The target is the plasmid stabilization system protein ParE from Acidaminobacter.

Target sequence: MDNTFTIEYLPLAEEDIKTIFDYIRIDDPNTAVKILDQFDKKIDLLTNFPYMGAVPRDPYIAQMKYRFLVVETFLVFYVVMEELNKVEIRRVFNSKQKYDAFL

Starting antibody Fv, numbered sequentially along each chain: VH: QVQLVQSGGGVVQPRRSLRLSCAASGFTFSDSQMHWVRQAPGKGLEWVAVISKSVSIKYYADSVKGRFTVSRDNSKNTLYLQMNSLRAEDTSVYYCARDLKIEGPDGGYTMWIDTWGQGTLVTVSS VL: QPVLTQPPSASGSPGQRVTISCSGSSSNIGKQDVNWYQQLPGTAPKLLIYSNNKRASGVPDRFSGSKSGTSASLAISGLQSEDEAVYYCAAVLAKNLLMWVFGGGTKLTVL

Predicted starting complex, target first:
Amino acid sequence: MDNTFTIEYLPLAEEDIKTIFDYIRIDDPNTAVKILDQFDKKIDLLTNFPYMGAVPRDPYIAQMKYRFLVVETFLVFYVVMEELNKVEIRRVFNSKQKYDAFL
Amino acid sequence: QVQLVQSGGGVVQPRRSLRLSCAASGFTFSDSQMHWVRQAPGKGLEWVAVISKSVSIKYYADSVKGRFTVSRDNSKNTLYLQMNSLRAEDTSVYYCARDLKIEGPDGGYTMWIDTWGQGTLVTVSS
Amino acid sequence: QPVLTQPPSASGSPGQRVTISCSGSSSNIGKQDVNWYQQLPGTAPKLLIYSNNKRASGVPDRFSGSKSGTSASLAISGLQSEDEAVYYCAAVLAKNLLMWVFGGGTKLTVL
């Protein structure tokens, strides 16, 4: 039995992460690179543990099968497409953002 | 042993497209930041593009922005460069390259390109 | 905009010592390590020196590197005919630690 899932990023998720990286590196390029490594490391865990992320408390967002990982102050929203053995990274927001309008 | 084996070059007319491939072996490809570097005939090395590890942060040289797209398929250990709207000045040998980075004592990073592919010639000619 | 500057050529006789310079700015060499690559005719570049002064695996100890401020130097002692190549310095841009800049290359001729 192969439990391995492939990870795919939506273009918007890639743009979200790039925006975060570009914002942080203005003052601290080393921390920006470190944050990228933390995103990579935590998201890579989803290849074997696709359901490890929390389910959002908002019932509407939860019905859309979103889960999220926490990386520092950021939330990585993803969905599991089990029939495809795929995890799709949808968006990345700061935890203080009002993100429900953008999901 | 670490290897990068390239394919996909050739002769094309201006405004056409090509896709270059770079097959990796001997290391964990998904943990590596990857680059494209080109060299026009008789000229020096010009950095073209970078793609970060699994998080696909991408940067491009100004000369190729909007025309070239770097991508990777970690399940196939393969790096790609999609080159659209090709121009005569894009004629070069294209190298793929892996960089390595190590975090130092002060939290800064030391980085270097440790491995190069063999190069793939792209000629854009009427 | 930041450009690493190298002399376009250098020469020496067998057994001599040759130094190749590389000049940058605070946006690259001033804050980041310098690497050196050797490109033999008709081949891909190969890593020679990394982290300013560390030799890559298999590189003879007659190759050495140094860095001071925004400048770097590659020295080759005991020059041999097989050292005839183009040598490039390189550094990553401090602003993102992802984008590389290269020097223009120095063609070394062994007389």

None of these antibodies has been made or tested, so every structure and binding outcome here is a prediction.

## Round 1: Heavy G107L, light L97S

Q: Is heavy G107L with light L97S predicted to improve on the starting design?

A: No, it is a large step backward. Light Leu97 originally rests against target Pro29, Asn30 and Val33, while heavy Gly107 grazes Asn30. The variant cannot be placed reliably on the target. Losing leucine's hydrophobic packing could be responsible, as could replacing a flexible glycine.

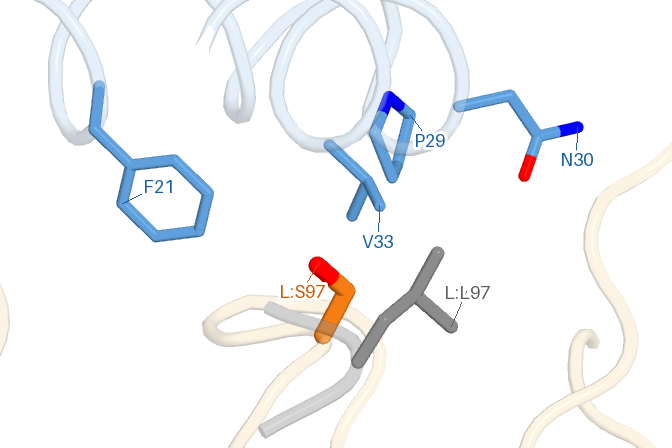
Light L97S near target Pro29, Asn30 and Val33, with the old side chain gray, the new one orange and target residues blue. Here and below, any dashes link polar atoms that lie close in one sampled model; the description keeps to bonds found in a majority of the models.

## Round 2: Heavy Y59R/Y109V

Q: Up, down or flat: where does heavy Y59R/Y109V send predicted binding?

A: Sharply down. Heavy Tyr59 lies against target Lys18 and Phe21 and hydrogen-bonds to Asp22, while heavy Tyr109 covers target Asn30 and Val33. With both rings gone, no dependable binding mode emerges, and either loss could be the cause.

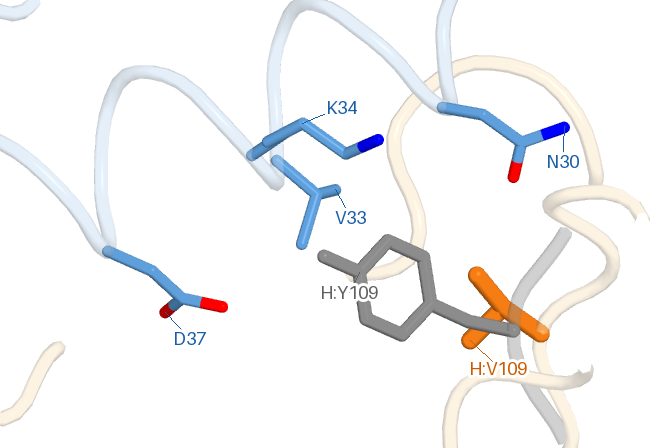
Heavy Y109V, overlaid on the earlier pose, with target Asn30, Val33, Lys34 and Asp37.

## Round 3: Heavy K53R/Y59K

Q: Which direction does modelled binding move with heavy K53R/Y59K?

A: Steeply downward. Heavy Lys53 starts with a salt bridge to target Asp37, and arginine preserves its charge. Lysine at heavy 59 is more drastic, removing a ring and adding positive charge near target Lys18. That makes it a suspect, but the variant's placement is too uncertain to tell.

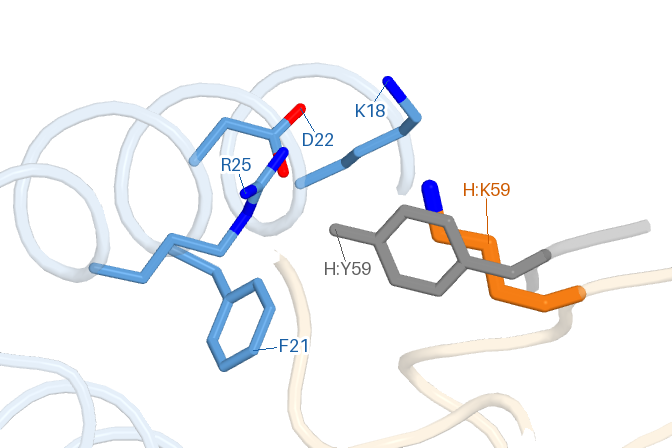
Heavy Y59K with target Lys18, Phe21, Asp22 and Arg25.

## Round 4: Heavy S54T/I57E

Q: Would heavy S54T/I57E strengthen the predicted grip?

A: No, it weakens it. Heavy Ile57 nestles against target Ile17, Lys18 and Leu36, and heavy Ser54 skims target Tyr9 and Asp40. The variant sits differently, with neither new residue holding a steady contact. Glutamate's charge plausibly suits this largely hydrophobic patch poorly.

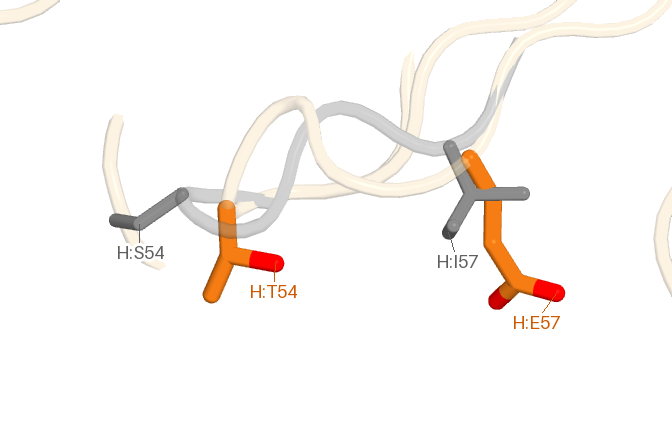
Heavy S54T/I57E, with the old and new binders overlaid.

## Round 5: Heavy S54T, light K95N

Q: What's the likely effect of heavy S54T with light K95N?

A: A predicted gain in binding, and this becomes the running best. Heavy Thr54 hydrogen-bonds to target Asp40, which serine only brushed, although heavy Val55 loses contact with target Tyr9. Light Asn95 keeps the backbone hydrogen bond to target Arg25 while removing a positive charge near it. Either mutation could help.

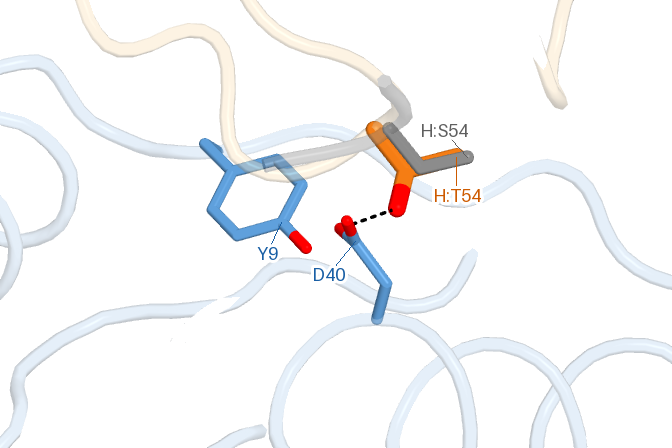
Heavy S54T with target Tyr9 and Asp40.

## Round 6: Heavy Y59D/G108S

Q: What is the expected outcome of heavy Y59D/G108S?

A: Probably much diminished binding. Heavy Asp59 only grazes target Lys18, giving up tyrosine's packing on Phe21 and its bond to Asp22. Heavy 108 stays marginal, and heavy Ser56 picks up target Glu14. Every variant replacing Tyr59 has fared badly, suggesting that neither charge can substitute for its ring and hydroxyl.

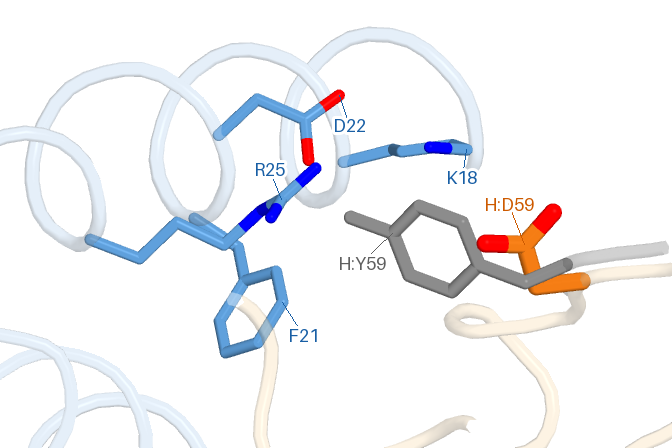
Heavy Y59D with target Lys18, Phe21, Asp22 and Arg25.

## Round 7: Heavy G108F/Y109R

Q: Is heavy G108F/Y109R predicted to beat the running best?

A: No, it is a step backward. In the running best, heavy Tyr109 lies against target Val33 and Lys34 and hydrogen-bonds to Asp37. Arginine forms a salt bridge with Asp37 but leaves Lys34, and heavy Lys101 loses target Val33. Heavy Phe108, like glycine, hardly reaches target Asn30. The lost packing may outweigh the new charge pair.

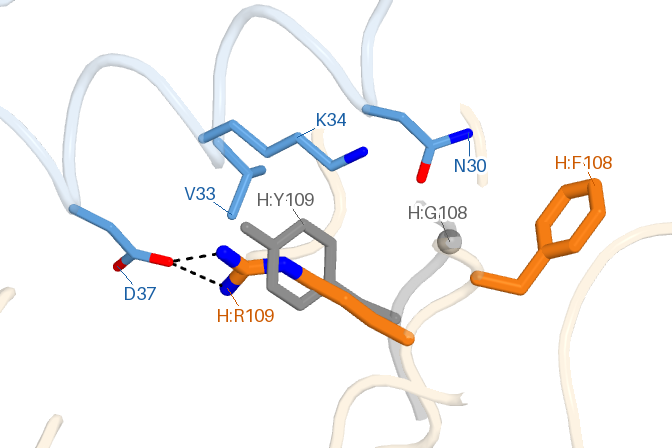
Heavy G108F/Y109R with target Asn30, Val33, Lys34 and Asp37.

## Round 8: Heavy I57D, light A94W

Q: Is computed binding up, down or flat with heavy I57D and light A94W?

A: Far down, with no trustworthy placement. Heavy Ile57 had been touching target Ile17, Lys18, Phe21 and Leu36, so an acid again looks mismatched there. Light Ala94 only skimmed target Pro29, but bulky tryptophan might crowd that spot.

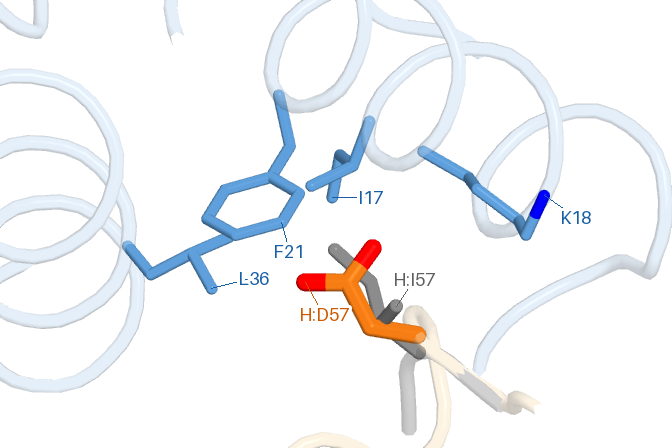
Heavy I57D, overlaid on the earlier pose, with target Ile17, Lys18, Phe21 and Leu36.

## Round 9: Heavy K53R/G108R

Q: Which way does predicted binding move with heavy K53R/G108R?

A: Upward, and both mutations carry forward. Heavy Arg53 stays against target Asp40 and shifts its salt bridge from Asp37 to Asp44. Heavy Arg108 leans on target Asn30, which also gains a backbone hydrogen bond from heavy Tyr109. Extra reach may help at either site. This also points to Y59K as the likelier problem in round 3.

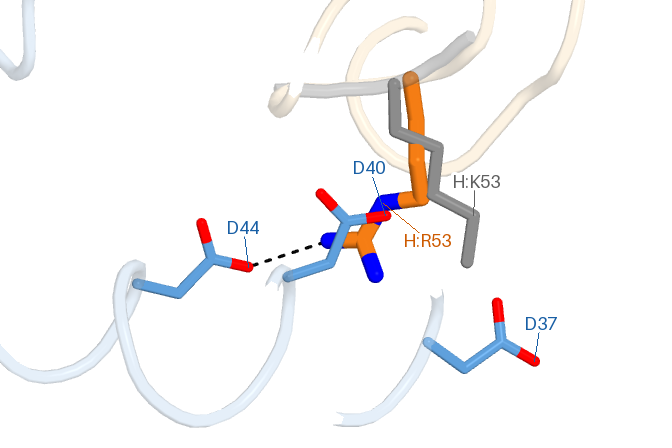
Heavy K53R with target Asp37, Asp40 and Asp44.

## Round 10: Heavy R53L/T54Y

Q: Would heavy R53L/T54Y tighten the modelled grip?

A: No, it loosens it greatly. Heavy Leu53 still touches target Asp40 but cannot form the salt bridge to Asp44. Heavy Tyr54 trades threonine's bond to target Asp40 for one to Asp44, plus packing on Tyr9 and Asp44. These additions apparently cannot replace a positive charge and a compact hydroxyl beside the acids.

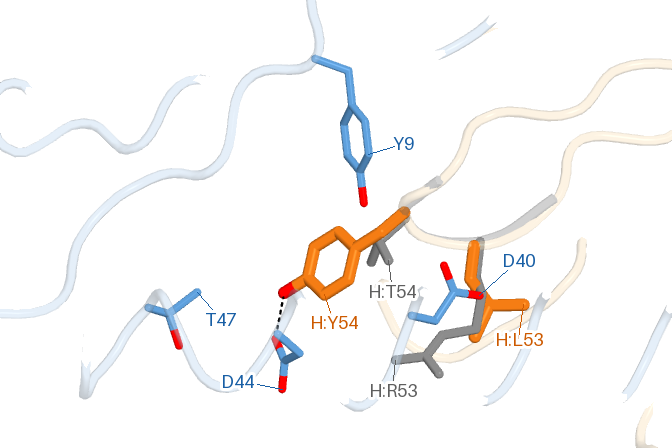
Heavy R53L/T54Y with target Tyr9, Asp40 and Asp44.

## Round 11: Heavy Y109I, light N95S

Q: What is heavy Y109I with light N95S likely to do?

A: Cause a large predicted loss in binding. Heavy Ile109 keeps target Lys34 and the backbone bond to Asn30, but drops the packing on Asn30 and Val33 and the bond to Asp37. Heavy Arg108 also leaves target Asn30, while heavy Gly107 gains a backbone bond to target Lys34. Light Ser95 retains its bond to target Arg25. Thinner packing may contribute, but the two mutations cannot be separated.

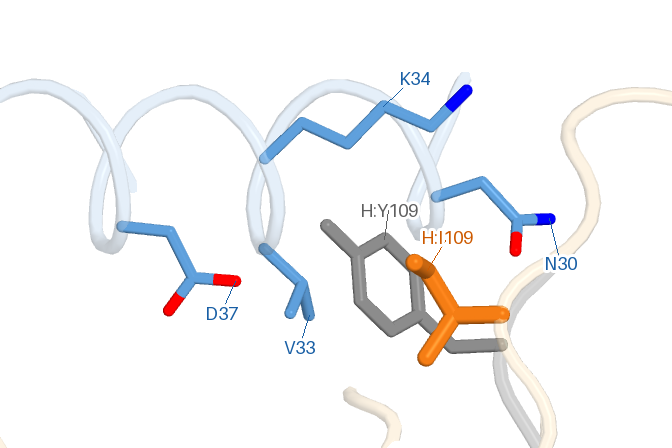
Heavy Y109I with target Asn30, Val33, Lys34 and Asp37.

## Round 12: Heavy R53D/Y109D

Q: What binding outcome is expected from heavy R53D/Y109D?

A: Probably far weaker binding, with no reliable docked structure. Heavy Arg53 had paired with target Asp44, and heavy Tyr109 with target Asp37. Both replacements would set acid against acid, so repulsion is a reasonable explanation.

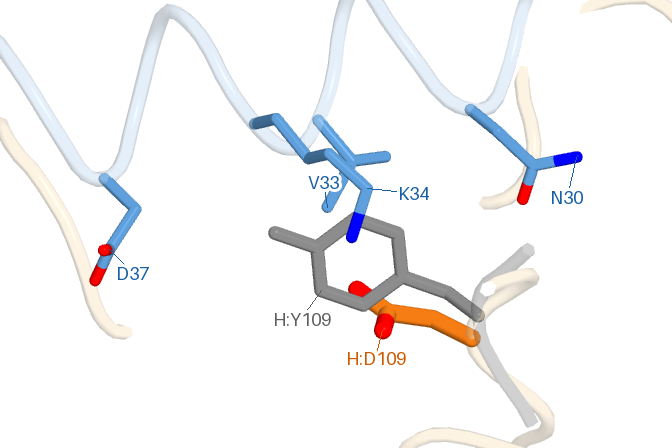
Heavy Y109D with target Asn30, Val33, Lys34 and Asp37.

## Round 13: Heavy R53K/Y109I

Q: Is heavy R53K/Y109I a predicted improvement on the running best?

A: No, it is roughly equal and is not kept. Heavy Lys53 moves the salt bridge from target Asp44 back to Asp37. Heavy Ile109 lacks tyrosine's bond to that acid, but this time preserves the packing on target Asn30, Val33 and Lys34. An aromatic ring seems dispensable here.

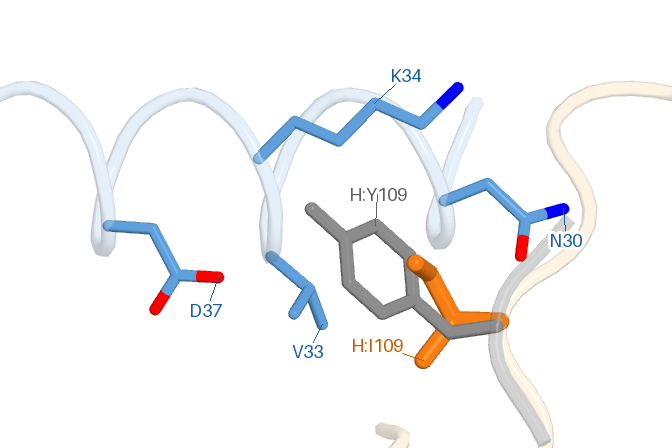
Heavy Y109I beside target Asn30, Val33, Lys34 and Asp37.

## Round 14: Heavy V55A/Y109I

Q: Up, down or flat: how does heavy V55A/Y109I affect predicted binding?

A: Up, giving a new running best. Heavy Ala55 surrenders valine's contacts with target Ile17, Leu36, Phe39 and Asp40, and heavy Ile57 loses target Ile17. Meanwhile, heavy Thr54 gains a hydrogen bond to target Tyr9 and settles against Asp40 and Asp44. Heavy Ile109 covers target Asn30, Val33 and Lys34, though heavy Arg108 slips off Asn30.

The smaller alanine may let its loop seat better, but it is not tested alone. With Y109I tolerated here, light N95S becomes the stronger suspect in round 11, although its contacts do not show why.

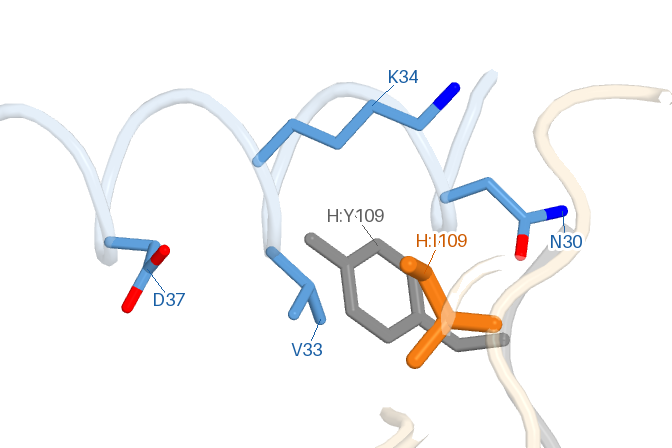
Heavy Y109I near target Asn30, Val33, Lys34 and Asp37.

## Round 15: Heavy S52F/I57L

Q: In which direction does heavy S52F/I57L move computed binding?

A: Downward. Heavy Phe52 adds packing on target Leu36 and Asp40, and heavy Leu57 keeps isoleucine's contacts with target Lys18, Phe21 and Leu36. Elsewhere, heavy Ile109 loses its packing on target Asn30, and light Leu98 loses target Leu36. The added bulk may nudge other loops out of place.

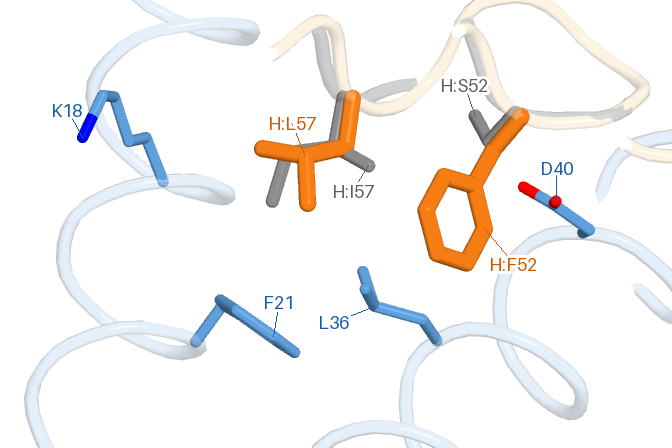
Heavy S52F/I57L with target Lys18, Phe21, Leu36 and Asp40.

## Round 16: Heavy A55K, light N95Q

Q: Would heavy A55K with light N95Q strengthen the predicted hold?

A: No, it weakens it considerably. Where alanine made only glancing contact, heavy Lys55 bonds to the backbone of target Ile7, pairs with Glu8 and rests on Tyr9. Light Gln95 keeps the bond to target Arg25. However, heavy Lys101 and Ile109 lose packing on target Val33 and Asn30, respectively. These changes do not readily explain so large a drop.

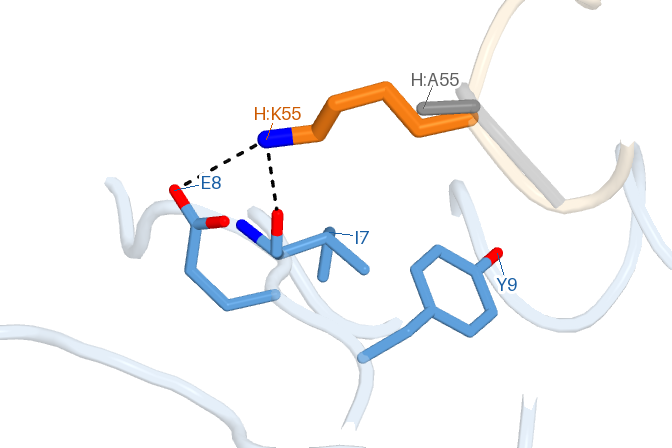
Heavy A55K with target Ile7, Glu8 and Tyr9.

## Round 17: Heavy S30T/S56D

Q: What's the likely effect of heavy S30T/S56D?

A: A large predicted loss in binding, with no convincing placement. Heavy Ser56 had rested on target Tyr9 and hydrogen-bonded to Asp40, which an aspartate would probably repel. Heavy Ser30 only brushed target Asp44, making its conservative replacement a less obvious cause.

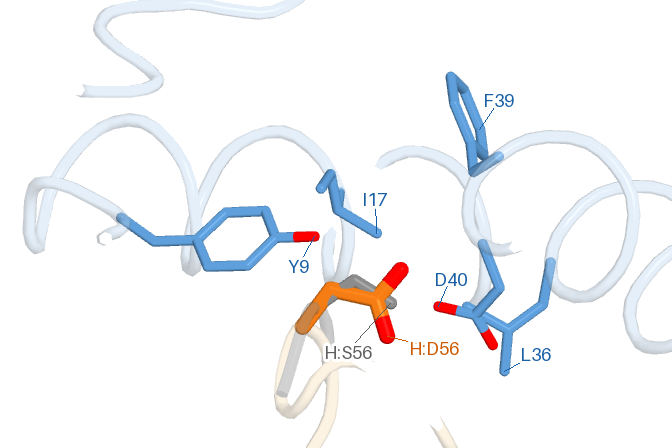
Heavy S56D with target Tyr9, Phe39 and Asp40.

## The final design

The overall best comes from round 14 and is predicted to bind far better than the start. It carries heavy K53R/S54T/V55A/G108R/Y109I and light K95N.

Final sequence: VH: QVQLVQSGGGVVQPRRSLRLSCAASGFTFSDSQMHWVRQAPGKGLEWVAVISRTASIKYYADSVKGRFTVSRDNSKNTLYLQMNSLRAEDTSVYYCARDLKIEGPDGRITMWIDTWGQGTLVTVSS VL: QPVLTQPPSASGSPGQRVTISCSGSSSNIGKQDVNWYQQLPGTAPKLLIYSNNKRASGVPDRFSGSKSGTSASLAISGLQSEDEAVYYCAAVLANNLLMWVFGGGTKLTVL

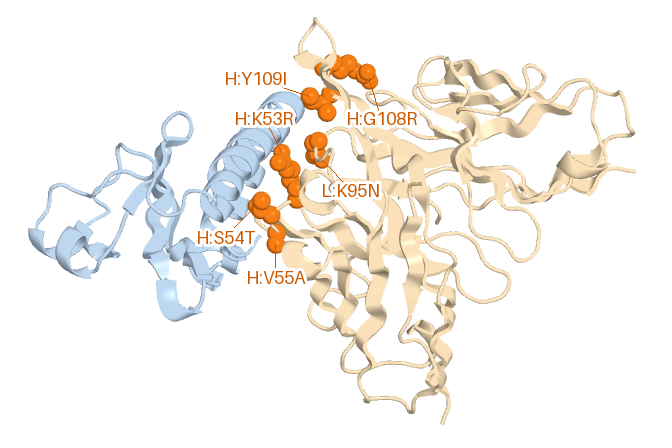
The final complex, with the target pale blue, the binder pale orange and side chains that differ from the start as orange spheres.

## What ParE wants from a binder

Because mutations come in pairs, preferences at single positions are inferences. The predictions favor hydrophobic coverage of the target's helices. Heavy Ile57, heavy Tyr59 and light Leu98 cover the patch around target Phe21 and Leu36, with the tyrosine also bonding to Asp22. Light Leu97 and isoleucine or tyrosine at heavy 109 cover target Asn30 and Val33.

Near target Asp37, Asp40 and Asp44, they favor a positive residue at heavy 53 and small hydroxyl side chains at heavy 54 and 56, with alanine sufficient between them. Heavy Lys58, Lys101 and Glu103 supply salt bridges to target Glu14, Asp37 and Lys34, respectively, and asparagine is favored at light 95 beside target Arg25.

The predictions argue against acids at heavy 53, 56, 57 or 109, charged replacements for heavy Tyr59, and bulky residues at heavy 52, 54 or 55, even when those create new contacts.